Antibody variants against a DUF4267 domain-containing protein

The target is a DUF4267 domain-containing protein from Hypocreales: MAPPRNFDYAATAVVTLGMMPGLVGINSLLRPAHALSLLGFPSPPDAQARKLAHSLMQMAGARNLTMTLATLAVWFTADRRTLGYTMLAGAPLALIDGFISRGVVDGMEWGHWTFVPVSLGLGALLALR

The starting antibody Fv, numbered sequentially along each chain: VH: QVQLVQSGAEVKKPGASVKVSCKASGYTFTALGMNWVRQAPGQGLEWIGWIDPLNGKTKYNEKFKGRVTMTRDTSISTAYMELSRLRSDDTAVYYCATEDEPYTSSGAYWGQGTLVTVSS VL: DIQMTQSPSSLSASVGDRVTITCKASQNVNDFLAWFQQKPGKAPKALIYSASKLLSGVPSRFSGSGSGTDFTLTISSLQPEDFATYYCQQDYSVPYTFGQGTKLEIK

Predicted complex (target, then binder):
């Protein structure tokens, strides 16, 4: 099968990366303790604090899933420029998550911050061209 | 598919120490807390303590504080409980038990138990 | 420390009976209560968490109810494999404490 003449590698990359929040979101909904451990957050020994932390992680998971669904909706119904702006909007999220991570766990902020230039670069590529 | 496999039975003299191991499989070891519980022959269950395998933080039952140390080795998904200055009333089956998702059930899955006998 | 008191200490029943075991906490534990089944020579097996939620693979004849300080485990139609010792446990605050156990015997 021959590839399309005008395959949009940048749009494909953005949609592919946009699937990752959805996968993370599903894990956060089904396995909130596992999701928290991947982020490096310590498990509270207190049961009330643990229930709250898991519930908040599940709420964050639903939001991550929604981000993926919104990205897919833009991909199916809108143009390349709009998809680019959607990706640019992700940069503040990654930046803020990194600062929150720095305050809670050592060394985990760069796991978040590496997505800032990716969001800006791919987002600008699509939105400005 | 969660499985906790403990080390074998031990016989100790009073004043000695024992270290029981608990190897976990079938889940992400660092995601779920690990409890240690004991049961003296013919008696009920007694909680000893808890460890967070992610960072090694522990909480001990005050009855055992000063004599119990819980550690883990995340590279082999194994938790350890060491009890020192053993007495005859420490004779019991020692269990590891893990939590589950989404929030704690402090004994969702249990190891097979390790009999520790302390006799003079 | 939160004391957990089970009643009765032992119970004789026949296959098919409805069995009720109670557990009382010395202070409020909200719904942070679990039920375990233990057969001789075996590790405890978790049945119920969060007072009323069944663990996967636990038969639907087991049910739990209650909140705060008063909790109940019910077996709606007793089976031969249900003869065991049952424990409640609070996991609200450390130290996590168990009830003294209820031995369920065949009549």
């Amino acid at each position: 099968m021959a590839p399309p003449r005008n395959f949009d590698y940048a749009a494909t990359a953005v949609v592919t990366l946009g699937m990752m929040p959805g996968l993370v979101g599903i894990n956060s909904l089904l396995r909130p303790a596992h999701a928290l451990s991947l982020l490096g957050f310590p498990s509270p020994p207190d049961a009330q604090a643990r229930k709250l932390a898991h519930s908040l992680m599940q709420m964050a998971g639903a939001r991550n899933l929604t981000m993926t669904l919104a990205t897919l909706a833009v991909w199916f119904t809108a143009d390349r420029r709009t998809l680019g702006y959607t990706m640019l909007a992700g940069a503040p999220l990654a930046l803020i998550d990194g600062f929150i991570s720095r305050g809670v766990v050592d060394g985990m902020e760069w796991g978040h911050w590496t997505f800032v230039p990716v969001s800006l670069g791919l987002g600008a590529l699509l939105a400005l061209r | 598919q969660v499985q906790l496999v403990q080390s074998g039975a031990e016989v100790k003299k009073p004043g000695a120490s024992v270290k029981v191991s608990c190897k976990a499989s079938g889940y992400t070891f660092t995601a779920l807390g690990m409890n240690w519980v004991r049961q003296a022959p013919g008696q009920g269950l007694e909680w000893i303590g808890w460890i967070d395998p992610l960072n090694g933080k522990t909480k001990y039952n005050e009855k055992f504080k000063g004599r119990v140390t819980m550690t883990r080795d995340t590279s082999i998904s194994t938790a350890y409980m060491e009890l020192s200055r053993l007495r005859s009333d420490d004779t019991a089956v020692y269990y590891c038990a893990t939590e589950d998702e989404p929030y704690t059930s402090s004994g969702a899955y249990w190891g097979q138990g390790t009999l520790v006998t302390v006799s003079s | 420390d939160i004391q957990m008191t089970q009643s009765p200490s032992s119970l004789s029943a026949s296959v098919g009976d409805r069995v009720t075991i109670t557990c009382k906490a010395s202070q409020n534990v909200n719904d942070f209560l679990a039920w375990f089944q233990q057969k001789p020579g075996k590790a405890p097996k978790a049945l119920i968490y969060s007072a009323s939620k069944l663990l996967s693979g636990v038969p639907s004849r087991f049910s739990g109810s209650g909140s705060g300080t008063d909790f109940t485990l019910t077996i709606s139609s007793l089976q031969p494999e249900d003869f065991a010792t049952y424990y409640c446990q609070q996991d609200y605050s450390v130290p996590y404490t168990f009830g003294q156990g209820t031995k369920l015997e065949i009549k």

All structures and effects on binding are computed, and none has been tested by experiment.

What happens if we swap heavy Asp52 to Glu and light Tyr92 to Leu?

Result: The modelled interaction gets stronger, making this variant the incumbent. In CDR-H2, the longer Glu keeps the hydrogen bond to the target's Ser43 backbone and adds packing against Pro42 and Ser43. In CDR-L3, Leu still rests on target Gln48 but cannot hydrogen-bond to it. The extra reach may help, though neither swap is tested alone.

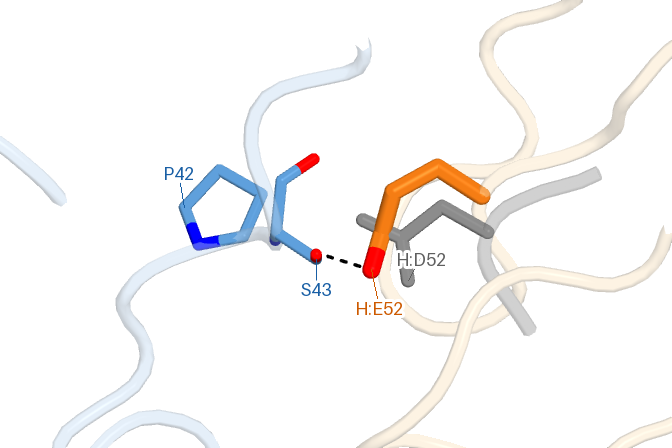
Heavy Asp52 to Glu beside target Pro42 and Ser43, with the old side chain gray, the new one orange and the target blue. Only one of the repeated predictions is pictured each time, with dashes for its possible hydrogen bonds; only those that persist from model to model count as bonds in the text.

How does CDR-H3 take heavy Pro102 to Leu and heavy Thr104 to Gln?

Result: The modelled interaction weakens. Leu keeps the contact with target Pro32 and adds packing and a backbone hydrogen bond with His54, while position 104 makes no lasting contact either way. The contacts do not explain the decline; perhaps proline's stiffness holds the loop in shape.

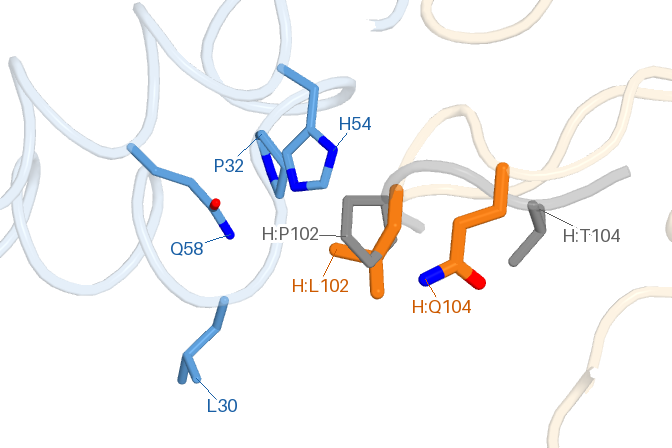
Heavy Pro102 to Leu and Thr104 to Gln, with target Pro32 and His54.

What about heavy Ala31 to Gly, light Asn30 to Gly and light Tyr96 to Phe?

Result: The modelled interaction is much weaker, and the antibody cannot be placed reliably. In the incumbent, Ala31 touches target Ala33, Asn30 grazes Gln48, and Tyr96 hydrogen-bonds to the Pro45 backbone. Phe lacks the necessary hydroxyl, and glycines may loosen both CDR1 loops.

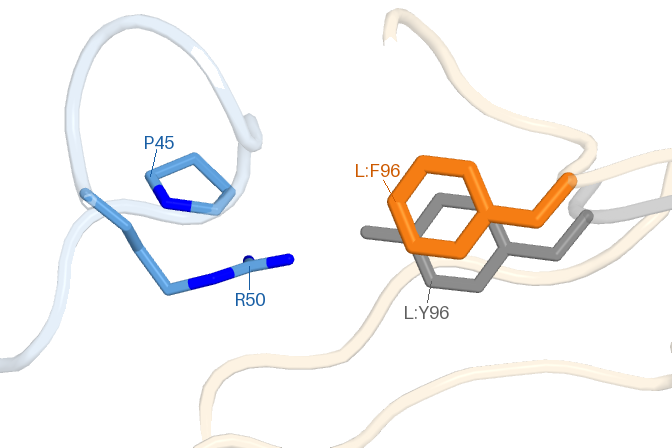
Light Tyr96 to Phe, with target Pro45 and Arg50.

Suppose we swap heavy Asn55 to Tyr and heavy Tyr103 to Thr?

Result: This pair strengthens the modelled interaction and joins the incumbent. Asn55 only brushed target Pro42, whereas Tyr lies against Gly40 and Pro42 and hydrogen-bonds to the Gly40 backbone. A flat ring plausibly suits this loop, where glycine leaves the main chain accessible. Thr103 gives up contact with target Lys51, but heavy Thr104 takes it over and bonds through its backbone to Arg50. Target Ser43 trades heavy Glu52 for heavy Glu99 as a hydrogen-bond partner.

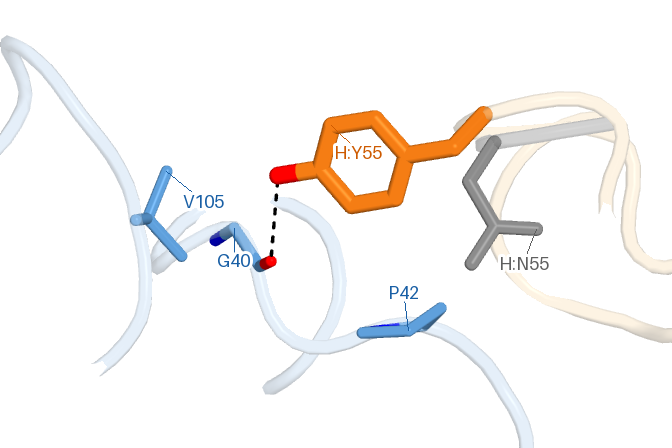
Heavy Asn55 to Tyr, with target Gly40 and Pro42.

What follows from heavy Leu32 to Ser and heavy Gly33 to Lys in CDR-H1?

Result: The modelled interaction becomes far weaker, with no dependable binding arrangement. Both original residues only skim target Ser43, with Leu32 also near Ala33. Lys may not fit where glycine sat, or Leu may support the loop from within.

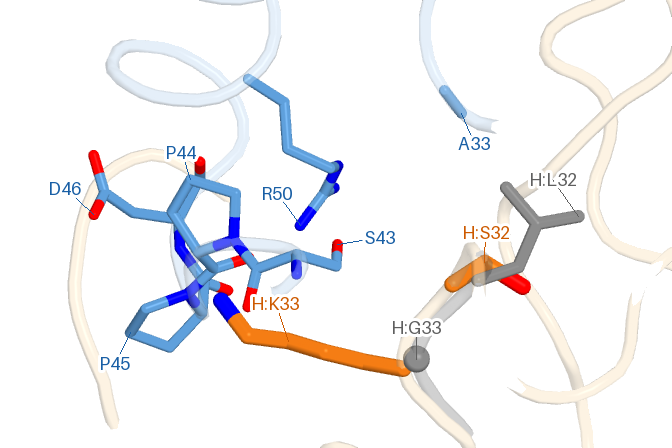
Heavy Gly33 to Lys and Leu32 to Ser, laid onto the earlier design's pose near target Ala33 and Ser43.

And heavy Glu52 to Met with heavy Leu54 to Thr?

Result: We get a much weaker modelled interaction and an uncertain placement. Both original side chains lean on target Pro42, and Leu54 also covers Gly40. The shorter Thr may leave that surface uncovered, while Met removes a charge that could matter.

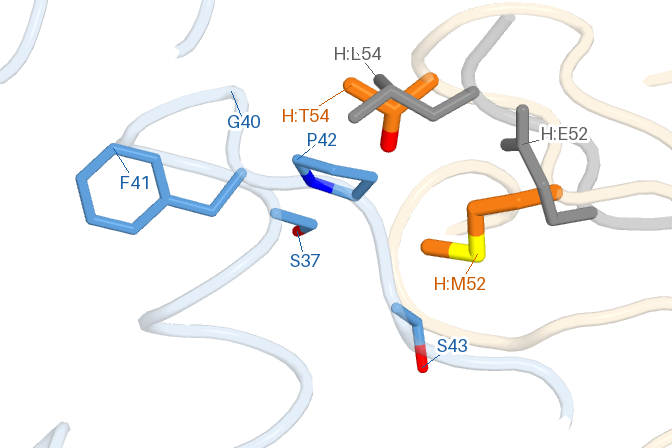
Heavy Leu54 to Thr and Glu52 to Met, with target Gly40, Pro42 and Ser43.

Where do heavy Tyr55 to Asp and heavy Thr104 to Tyr take us?

Result: The modelled interaction weakens sharply. Asp55 still touches target Pro42 but loses both the packing and the hydrogen bond at Gly40. Tyr104 keeps Thr's contacts and adds packing on target Arg50. Position 55 is the likelier cause, since a carboxylate cannot replace the ring or donate a hydrogen bond.

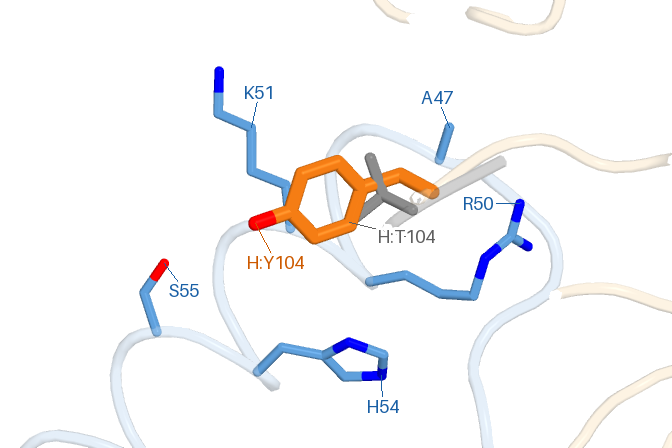
Heavy Thr104 to Tyr, with target Arg50, Lys51 and His54.

What if heavy Tyr55 to Asp is paired with heavy Glu52 to Asp?

Result: The modelled interaction is far weaker, and no trustworthy arrangement emerges. Both swaps shorten side chains that reached target Pro42. Asp55 is common to this variant and the previous one, which adds to the suspicion that it suits the site poorly.

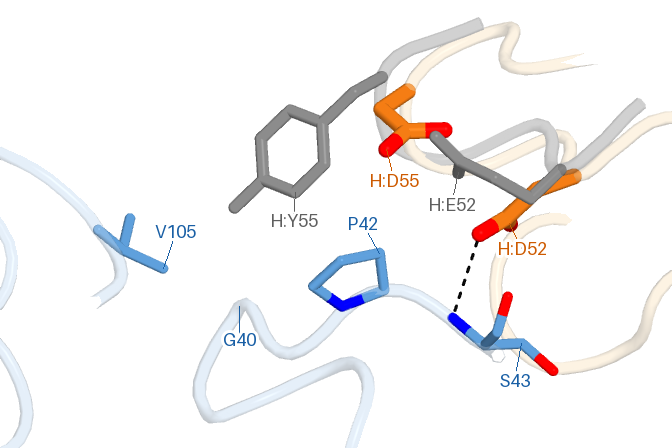
Heavy Tyr55 to Asp and Glu52 to Asp, with target Gly40, Pro42 and Ser43.

How do heavy Ala31 to Ile and heavy Glu99 to Tyr fare?

Result: They leave the modelled interaction much weaker. Ile extends its contacts from target Ala33 to His34 and Ser37, and Tyr still hydrogen-bonds to Ser43 and touches Arg50. However, the salt bridge to Arg50 disappears, and heavy Trp50 loses contact with target Ser43 and Pro44. Added bulk seems a poor exchange for that charge pair.

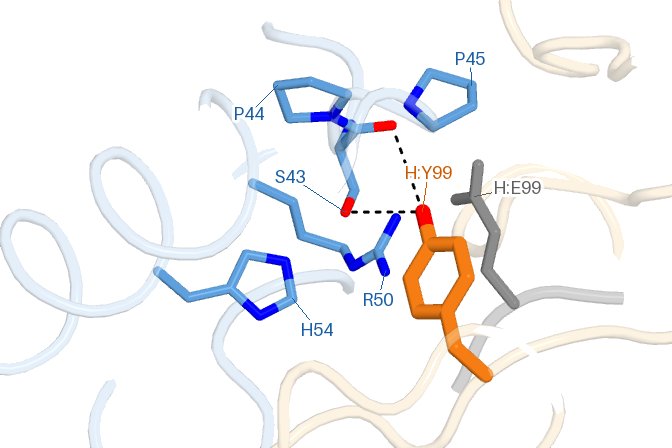
Heavy Glu99 to Tyr, with target Ser43 and Arg50.

What do we expect from heavy Leu54 to Lys, heavy Ser105 to Val and light Tyr96 to Lys?

Result: The modelled interaction gets weaker. Lys54 gains a hydrogen bond to the target's Ser37 backbone but leaves Pro42. Val105, like Ser, hardly reaches target Arg50. Lys96 preserves the bond to the Pro45 backbone but brings a positive charge close to Arg50, where repulsion is plausible. Light Asp91 gains a salt bridge to target Arg50, while light Asp31 loses its bridge to Lys51.

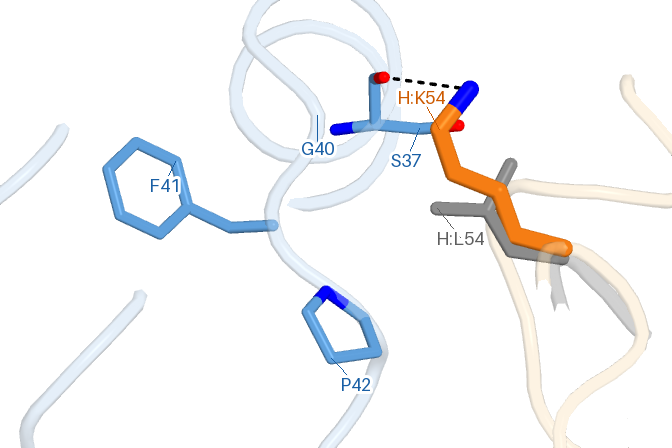
Heavy Leu54 to Lys, with target Ser37, Gly40 and Pro42.

Now what about heavy Thr104 to Tyr, light Leu92 to Tyr and light Val94 to His?

Result: A stronger modelled interaction makes this the new incumbent. Tyr104 retains its backbone bond to target Arg50 and lies against both Arg50 and Lys51, whose long side chains suit an aromatic ring. Heavy Pro102 and Thr103 gain backbone bonds to target His54. His94 packs against target Pro45 and hydrogen-bonds to its backbone, where Val scarcely reached. The restored Tyr92 has only glancing contact with target Asp46 and Gln48. Credit cannot be divided, but Tyr104's presence here points further to Asp55 as the earlier problem.

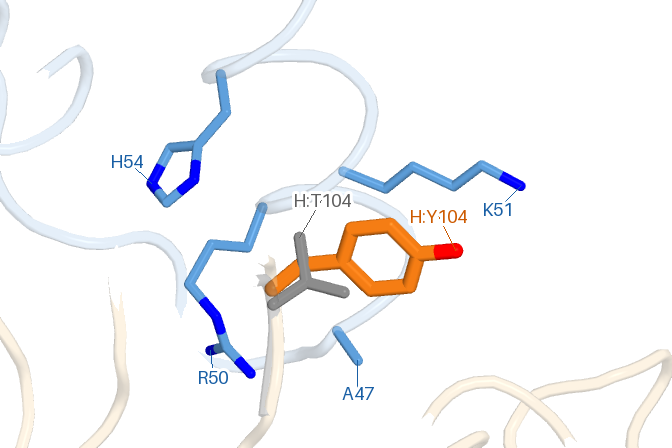
Heavy Thr104 to Tyr, with target Ala47, Arg50, Lys51 and His54.

What comes of heavy Tyr104 to Asp and light Tyr96 to Val?

Result: The modelled interaction loses strength. Asp might seem a natural partner for target Arg50 and Lys51, yet it holds no steady contact. Val likewise loses touch with the target, giving up the Pro45 hydrogen bond. Both side chains are probably too short.

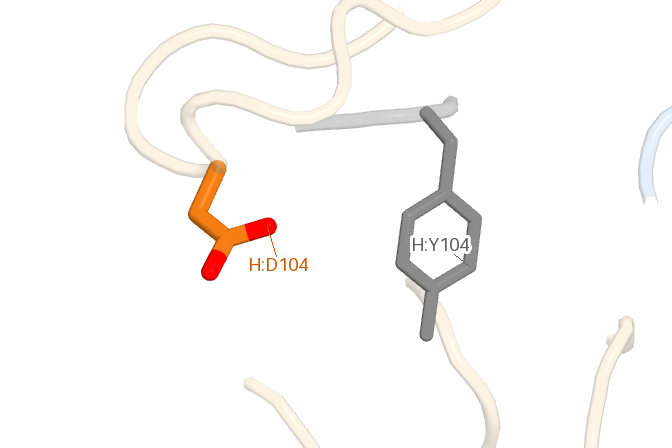
Heavy Tyr104 to Asp, with the old binder laid onto the new pose and no target residue close enough to draw.

How does CDR-H2 respond to heavy Leu54 to Arg and heavy Tyr55 to Glu?

Result: The modelled interaction comes out weaker. Arg keeps Leu's packing and adds hydrogen bonds to the target's Ser37 and Gly40 backbones. Glu55, like Asp before it, touches Pro42 but abandons Gly40. Heavy Lys59 and light Tyr96 also lose hold of target Pro45. The new bonds apparently fail to offset these losses.

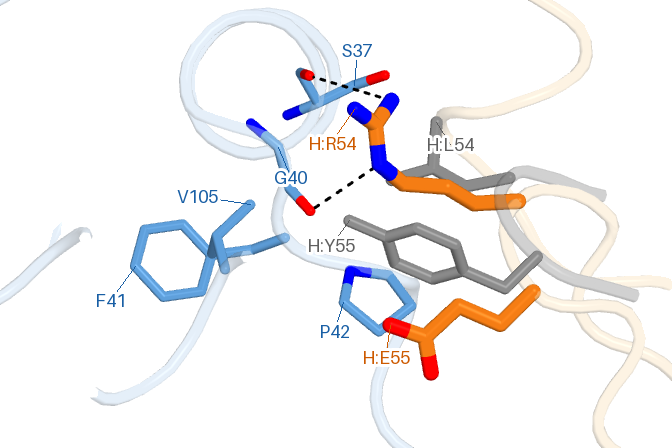
Heavy Leu54 to Arg and Tyr55 to Glu, with target Ser37, Gly40 and Pro42.

What happens with heavy Leu32 to Phe and light Phe32 to Asn?

Result: The modelled interaction falls off steeply. The new heavy Phe settles against target Ala33, but the light chain loses a ring that covered Ala47, Gln48 and Lys51, and Asn only brushes the first two. Light Lys53 also ends up near the like-charged target Lys51. Losing the ring is a plausible cause, although the bulkier heavy residue may contribute.

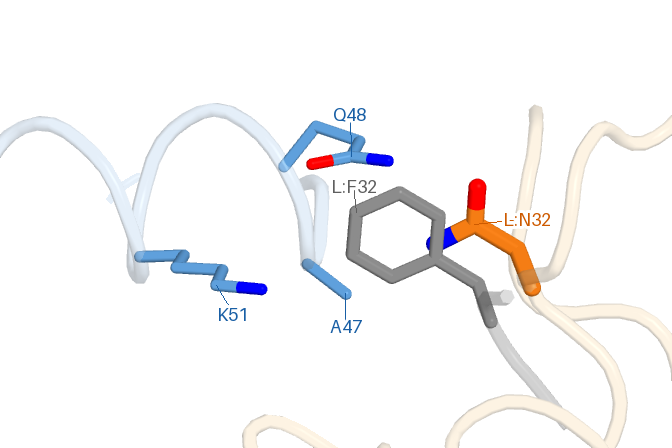
Light Phe32 to Asn, with target Ala47, Gln48 and Lys51.

The best design overall carries heavy Glu52, Tyr55, Thr103 and Tyr104 and light His94, with light Tyr92 as it began. Its modelled interaction is far stronger than the starting antibody's, and its interface is predicted with confidence.

Its sequence is: VH: QVQLVQSGAEVKKPGASVKVSCKASGYTFTALGMNWVRQAPGQGLEWIGWIEPLYGKTKYNEKFKGRVTMTRDTSISTAYMELSRLRSDDTAVYYCATEDEPTYSSGAYWGQGTLVTVSS VL: DIQMTQSPSSLSASVGDRVTITCKASQNVNDFLAWFQQKPGKAPKALIYSASKLLSGVPSRFSGSGSGTDFTLTISSLQPEDFATYYCQQDYSHPYTFGQGTKLEIK

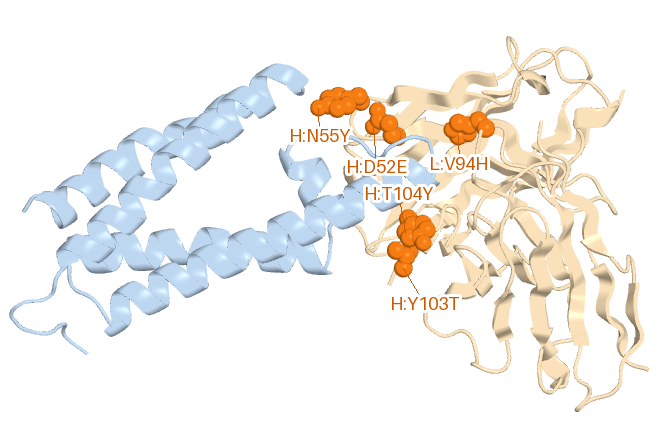
The final complex, with the target pale blue, the antibody pale orange and side chains that differ from the start as orange spheres.

So what does this target want? Along its loop from Gly40 to Pro45, the predictions favor side chains that cover the prolines or bond to the backbone: heavy Trp50, Glu52, Leu54 and Tyr55, and light His94 and Tyr96. On its helix from Ala47 to His54, they favor an acid at heavy 99 to pair with Arg50, and aromatic rings at heavy 104 and light 32 to lie along Arg50, Lys51 and Gln48. Heavy Glu101 and Pro102 hold the target's stretch from Arg31 to His34.

The predictions discourage acids at heavy 55, positive charge beside target Arg50 or Lys51, small replacements for those two rings, and disturbing heavy 31 to 33. Because every variant combines swaps, these preferences remain inferences about each position.